Side-chain recognition between a minibinder and a ferric uptake regulation protein

Target, the ferric uptake regulation protein of Lawsonia intracellularis: MSKKLPGIESILRSFSEHLLNKGLRNTHQRQQIIRTFLSTTGHLTTEEIYHIIKKEDPSLGQATVYRTMKLLCEANLAREVRFSDGIARYEHFNEHHDHLICDTCGINFEFIDPTIEKLQQKYAKQYGFILKSHQLYLYGICPTCQNVSL

Starting minibinder, 91 residues: SRRARIARFRRLRPRLSPEARRRLRRAAERLIRALNRNGGHPSPEYFRTADEGYQELARRAGEEQADIVDDIAQLVHPMDPAEARRVIRED

A model of the two together, with the target as the first chain:
Amino acid sequence: MSKKLPGIESILRSFSEHLLNKGLRNTHQRQQIIRTFLSTTGHLTTEEIYHIIKKEDPSLGQATVYRTMKLLCEANLAREVRFSDGIARYEHFNEHHDHLICDTCGINFEFIDPTIEKLQQKYAKQYGFILKSHQLYLYGICPTCQNVSL
Amino acid sequence: SRRARIARFRRLRPRLSPEARRRLRRAAERLIRALNRNGGHPSPEYFRTADEGYQELARRAGEEQADIVDDIAQLVHPMDPAEARRVIRED
């Protein structure tokens, strides 16, 4: 049975509850950061999020973006990922993808395979783990970069 | 926006305890050092330093006043190092 993904407004409510539980304000800038993140696709860095919003709100600071993304991750509404360049990026937590990354050009292909999911659960169970999350990165050479070496 | 950040700092500073002002000054100095260690550019250390200073001040004086840590971080990079140094010296 497929798990239904929450909409943007549901995620914003969950974040507001997380902030309230921590005694933190749900400021306009925090809402702006989250709406921008949730409205984009791909894996954005804090710097990329900052530059998108700063055009409309010049008072925004990079540390504010960093802290907001950290709070989203703590609330399980975003996930930090690192590609071969080592730079932290963020993806929507409710869409789980594995990654196939070219070591030469850095192109990222995303995939989901139920067989891989089943194997991960099998080994977690074999070792007595309650599996909470996983990250799978496959590194190699993409077809384009293979042809350049030829 | 530089003026607005400095104006907010000056409005909030009298409401901080001497200990909170000392913590803010120390956080600003750490931010400058983190930039210097990374060739003048933000780094994971820079953002962790800003976040630690923010959290510490939020616990003591509330989150509204802790926002000045983010203002100082923006004054240190990329806005105006001279104003950042002046803000640090005023305490």

The site combines a helical target surface (Gln62, Ala63, Thr64, Tyr66, Arg67, Lys70) with loops around Arg25 and Ser59. The binder approaches mainly through helix 3 (Phe47, Asp51, Tyr54) and helix 4 (Glu63, Asp67, Asp70, Gln74), while its helix 1 contributes Arg5.

All structures and substitution effects described here come from computational prediction, not measurement. Each candidate is compared with the parent sequence, the best design up to that point.

Candidate 1. E63K+E64P+A73G is predicted to destabilize the complex severely, and no reliable binding mode emerges. In the parent, binder Glu63 forms salt bridges with target Arg25 and Arg30, which lysine would probably repel. Proline and glycine may also weaken helix 4, so the cause cannot be isolated.

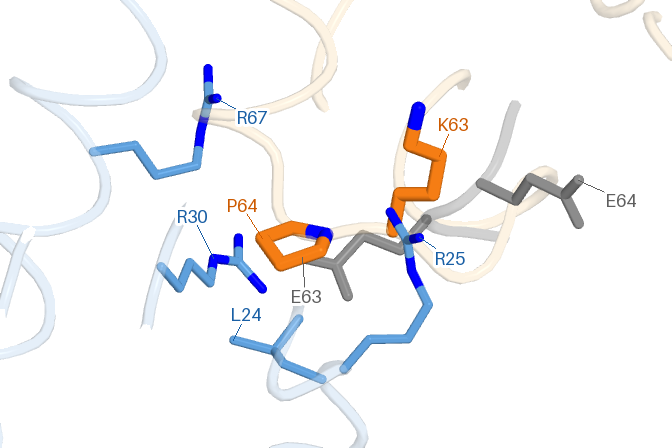
E63K+E64P is overlaid on the parent pose near target Leu24, Arg25, Arg30 and Arg67, with old side chains gray, new ones orange and target residues blue. In every panel, a dashed line is a polar contact in that particular model; the description keeps to bonds found in a majority of the models.

Candidate 2. N36E+P44R+H77I is predicted to be beneficial and becomes the parent sequence. Binder Pro44 had no lasting contact, whereas Arg44 pairs with target Glu80 and lies against Arg82, despite their like charge. Binder position 36 stays clear of the target, and position 77 still only grazes target Gln62. The new salt bridge is a plausible but unproven source of the gain.

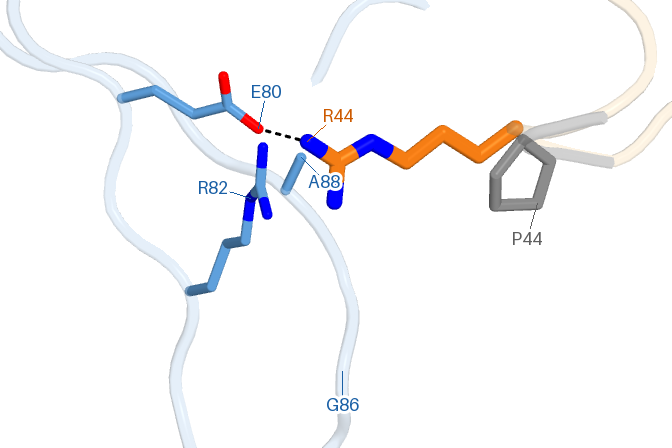
P44R is shown with target Glu80 and Arg82.

Candidate 3. For D67W+D70H+Q74S, the predicted effect is strongly deleterious, with no dependable pose. The substitutions remove the binder carboxylates that pair with target Arg25 and Arg67. They also shorten binder Gln74, which hydrogen-bonds to target Tyr50 and the Gln62 backbone. Any of these losses could matter.

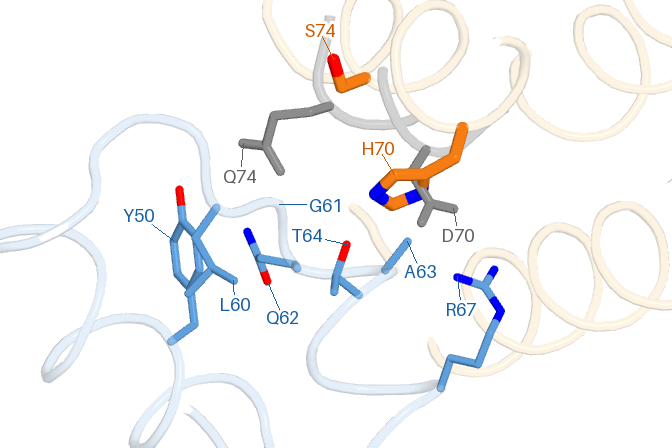
D70H+Q74S is overlaid on the parent pose near target Tyr50, Gln62, Thr64 and Arg67.

Candidate 4. R5Y+F47S+D70A is predicted to be highly destabilizing, leaving the binder's placement uncertain. In the parent, Arg5 hydrogen-bonds to the target's Ser59 backbone, Phe47 rests on target Gln62, Ala63 and Tyr66, and Asp70 engages target Thr64 and Arg67. Serine cannot replace an aromatic surface, nor alanine a carboxylate, but their separate costs are unknown.

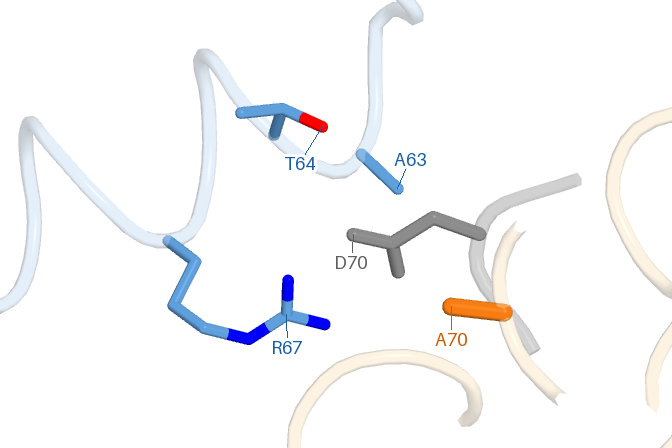
D70A is overlaid on the parent pose beside target Ala63, Thr64 and Arg67.

Candidate 5. R44E+Y54A+D70F is predicted to destabilize the complex. Binder position 44 switches salt-bridge partners from target Glu80 to Arg82, and Ala54 loses the tyrosine's contacts with target Arg25 and Arg67. Binder Phe70 lies against target Ala63, Tyr66 and Arg67 but cannot make the aspartate's polar bonds. The pose shifts, and the new contacts apparently fail to repay the old.

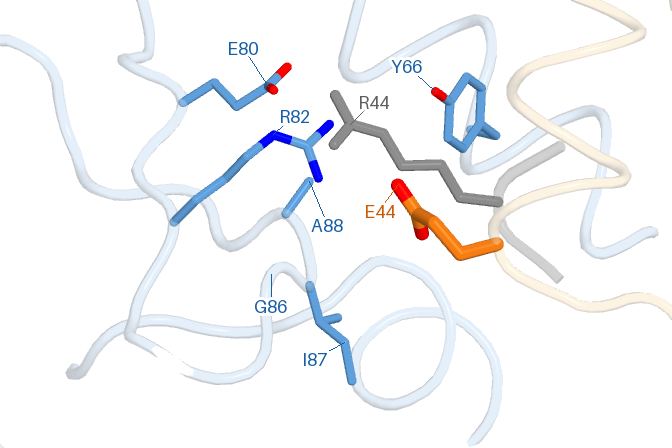
R44E is shown with target Tyr66, Glu80 and Arg82.

Candidate 6. R48E is predicted to stabilize the complex greatly and is carried forward. Binder Arg48 only brushed target Tyr66. Glutamate packs against that tyrosine, hydrogen-bonds to it and forms a salt bridge with target Lys70. As a lone substitution, it earns the credit, probably because an acid suits a patch offering a hydroxyl donor and a positive charge.

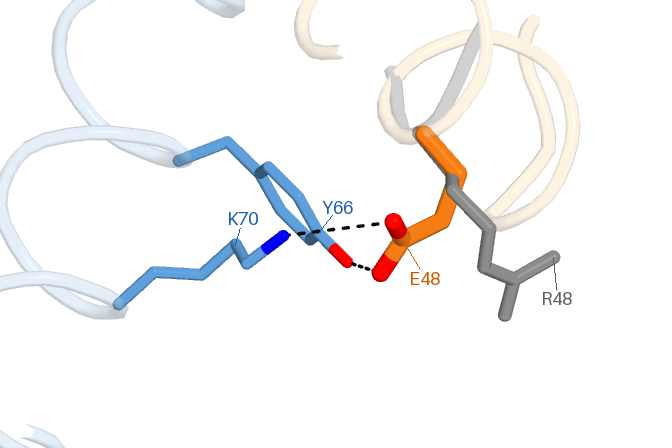
R48E is shown with target Tyr66 and Lys70.

Candidate 7. The prediction for D71H is sharply deleterious. Binder Asp71 had no persistent target contact. Histidine settles against target Ser59, while binder Arg5 loses its hold on that residue and binder Glu48 loses its salt bridge. The ring may displace Arg5, showing how an added contact can cost an established one.

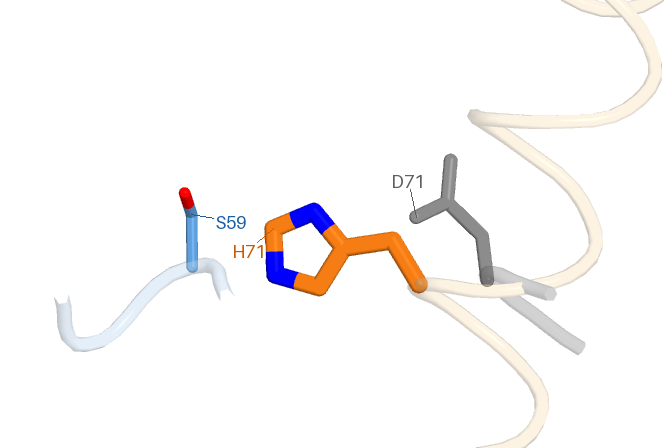
D71H is shown with target Ser59.

Candidate 8. E64D is predicted to be neutral, and the parent is retained. Binder Glu64 skims target Arg25, and aspartate packs against it. With the charge conserved, side-chain length seems to matter little here.

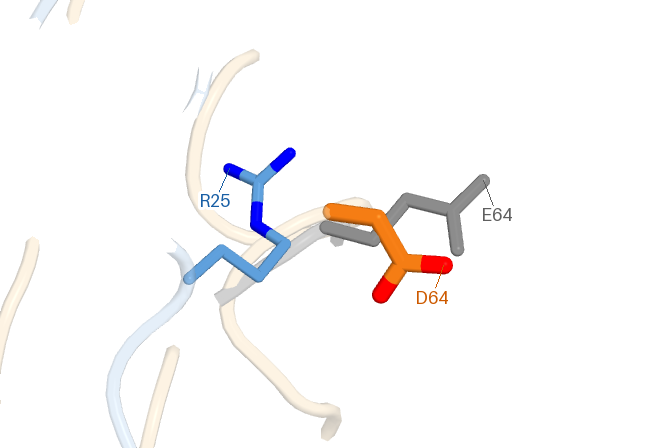
E64D is shown with target Arg25.

Candidate 9. E19D+A20L+I32V is predicted to stabilize the complex and becomes the parent sequence. All three positions lie in binder helix 2, without sustained target contact before or after. Binder Phe47 gains packing against target Thr46, perhaps through a subtle adjustment of the fold, but the contacts do not directly explain the benefit.

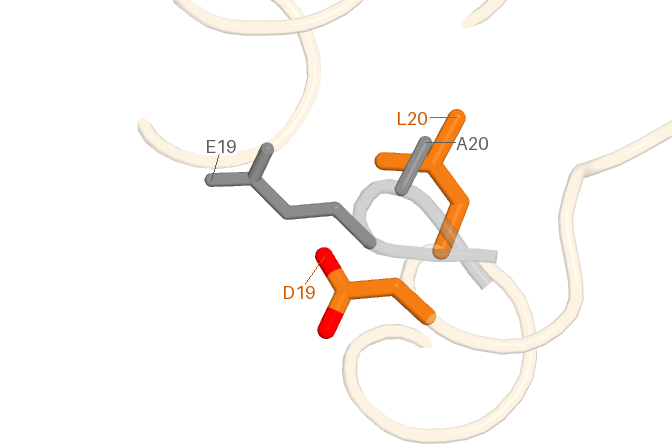
E19D+A20L is shown, with no target residue near enough to draw.

Candidate 10. R5T+P42Q+E64D is predicted to be very deleterious. Binder Arg5 hydrogen-bonds to the backbone of target Pro58, Ser59 and Leu60, which the shorter threonine does not reach. Binder position 42 remains marginal to target Gln62, and Asp64 gains a salt bridge with target Arg25. Since E64D alone was neutral, losing Arg5 is the likeliest cause, though P42Q may contribute.

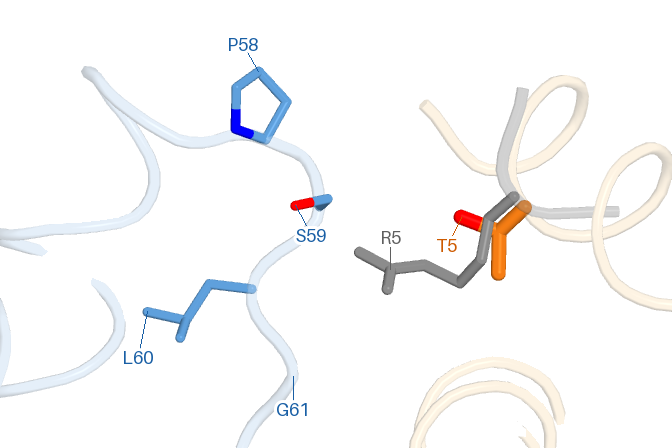
R5T is shown with target Pro58, Ser59, Leu60 and Gly61.

Candidate 11. With F47S+E64Q+D67N, a large destabilization is predicted, and no trustworthy pose results. Serine removes the binder ring that covers target Thr46, Gln62, Ala63 and Tyr66. The amides keep roughly the shape of the binder's acids but erase their charge beside target Arg25. Lost packing and lost attraction may both be responsible.

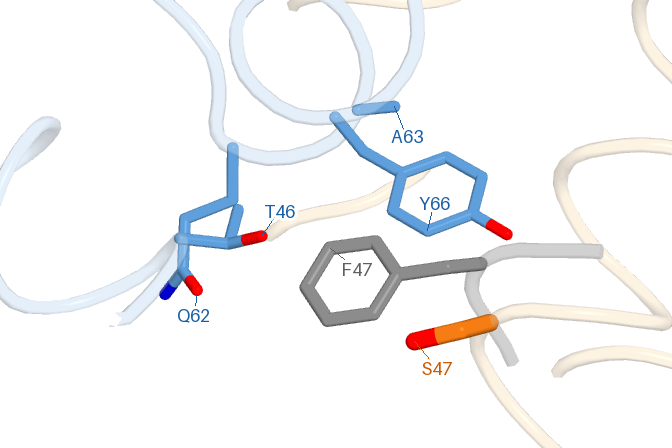
F47S is overlaid on the parent pose near target Thr46, Gln62, Ala63 and Tyr66.

Candidate 12. S1G is predicted to leave stability essentially unchanged and is not adopted. Binder Ser1 hydrogen-bonds to the target's Pro58 backbone, which glycine scarcely contacts. A bond at a presumably mobile chain end appears dispensable.

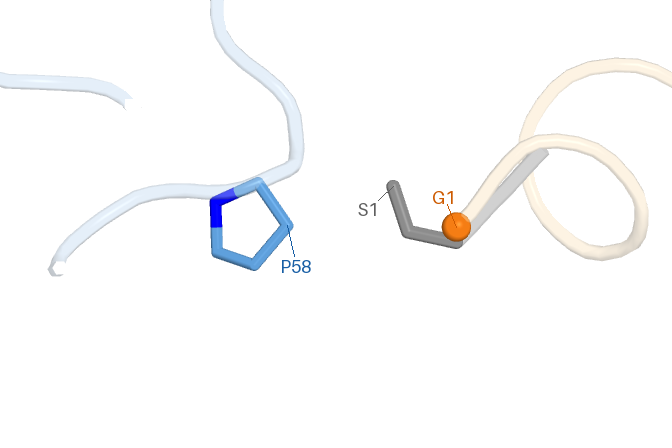
S1G is shown with target Pro58.

Candidate 13. R44M+D51H+E63N is predicted to destabilize the complex markedly, and the docking becomes unreliable. Each substitution removes a paired binder charge: Arg44 with target Glu80, Asp51 with target Arg67 and Lys70, and Glu63 with target Arg25 and Arg30. The result suggests that these pairings matter collectively, without ranking them.

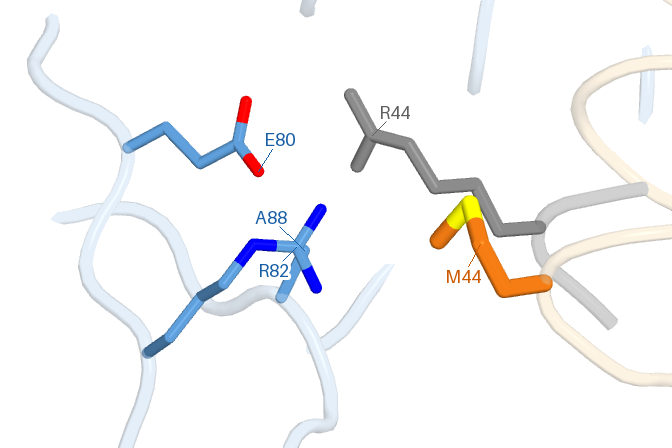
R44M is overlaid on the parent pose near target Glu80, Arg82 and Ala88.

Candidate 14. I68A is neutral in the prediction, so the parent stands. Neither side chain at this helix 4 position steadily contacts the target. Binder Glu48 loses its salt bridge with target Lys70 at no evident cost, suggesting that this bridge is not the whole value of the glutamate.

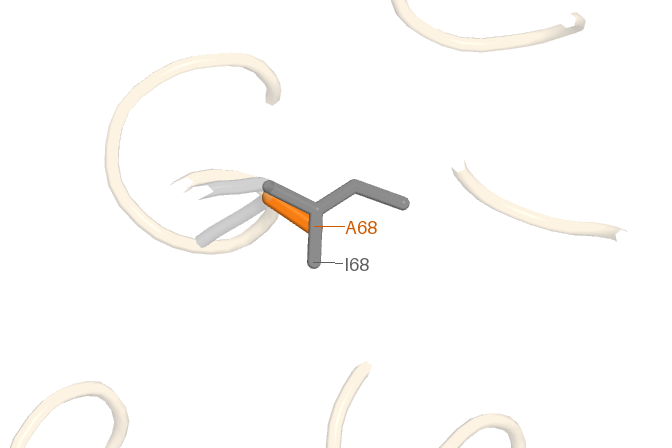
I68A is shown, with no target residue within drawing range.

Candidate 15. S1L+E63R+Q74L is predicted to be severely deleterious and yields no credible pose. Arginine at binder position 63 would face target Arg25 and Arg30, while leucine cannot reproduce the hydrogen bonds from binder Gln74 to target Tyr50 and Gln62. These changes probably outweigh the loss of binder Ser1, which glycine replaced harmlessly.

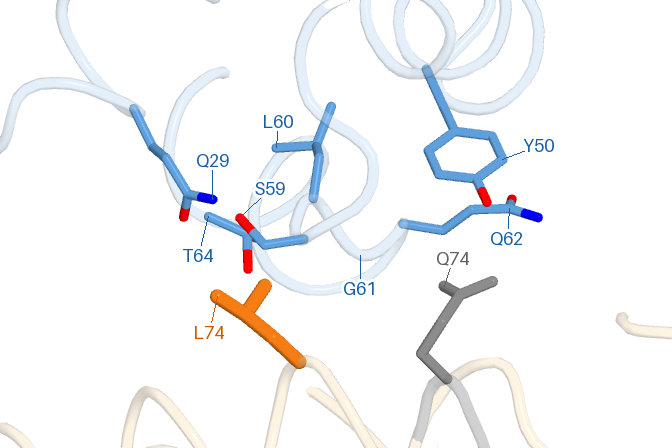
Q74L is overlaid on the parent pose near target Tyr50, Gly61 and Gln62.

Candidate 16. F47L+E48R+I77A is predicted to destabilize the complex strongly. Binder Leu47 keeps most of the phenylalanine's partners but loses target Thr46, and Ala77 gives up a faint contact with target Gln62. Restoring binder Arg48 forfeits the bonds to target Tyr66 and Lys70. Given Candidate 6, this reversal probably explains much of the decline.

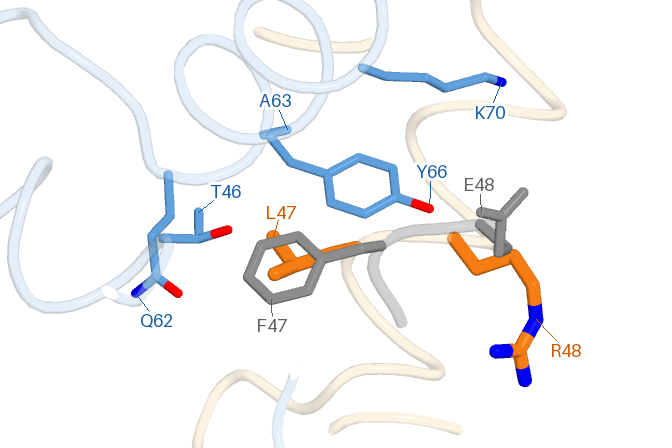
F47L+E48R is shown with target Thr46, Gln62, Ala63, Tyr66 and Lys70.

The best design is Candidate 9, which carries E19D+A20L+I32V+N36E+P44R+R48E+H77I. It is predicted to form a far more stable complex than the starting binder, with a confidently modelled interface.

Final sequence: SRRARIARFRRLRPRLSPDLRRRLRRAAERLVRALERNGGHPSREYFETADEGYQELARRAGEEQADIVDDIAQLVIPMDPAEARRVIRED

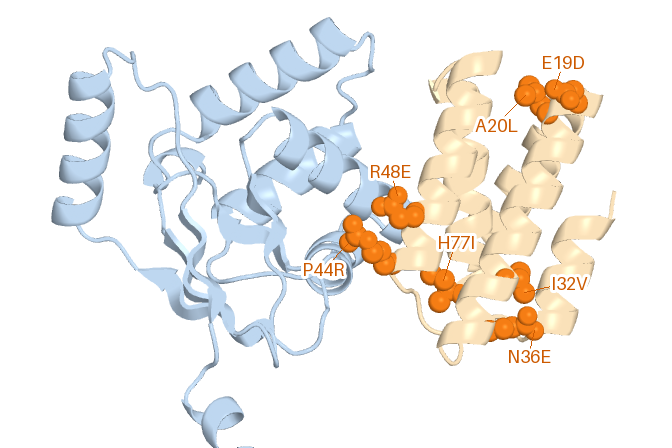
The final complex is shown with the target pale blue, the binder pale orange and side chains that differ from the start as orange spheres.

For this target, the predictions favor an acidic binder face opposite the basic residues. The clearest case is glutamate at binder position 48, beside target Tyr66 and Lys70. Binder Asp51 and Asp70 complement target Arg67, while binder Glu63 and Asp67 complement target Arg25. Around these acids, the favored binder has aromatic packing at 47 and 54, a hydrogen-bonding amide at 74, and arginines at 5 and 44 reaching the target's Ser59 loop and Glu80, respectively. Apart from position 48, this evidence comes from combined substitutions, so individual contributions remain uncertain.

Binder positions 1, 64 and 68 tolerate the modest changes tried. The predictions argue against positive charge at 48 or 63, neutralizing the paired acids, small side chains at 5 or 47, and histidine at 71.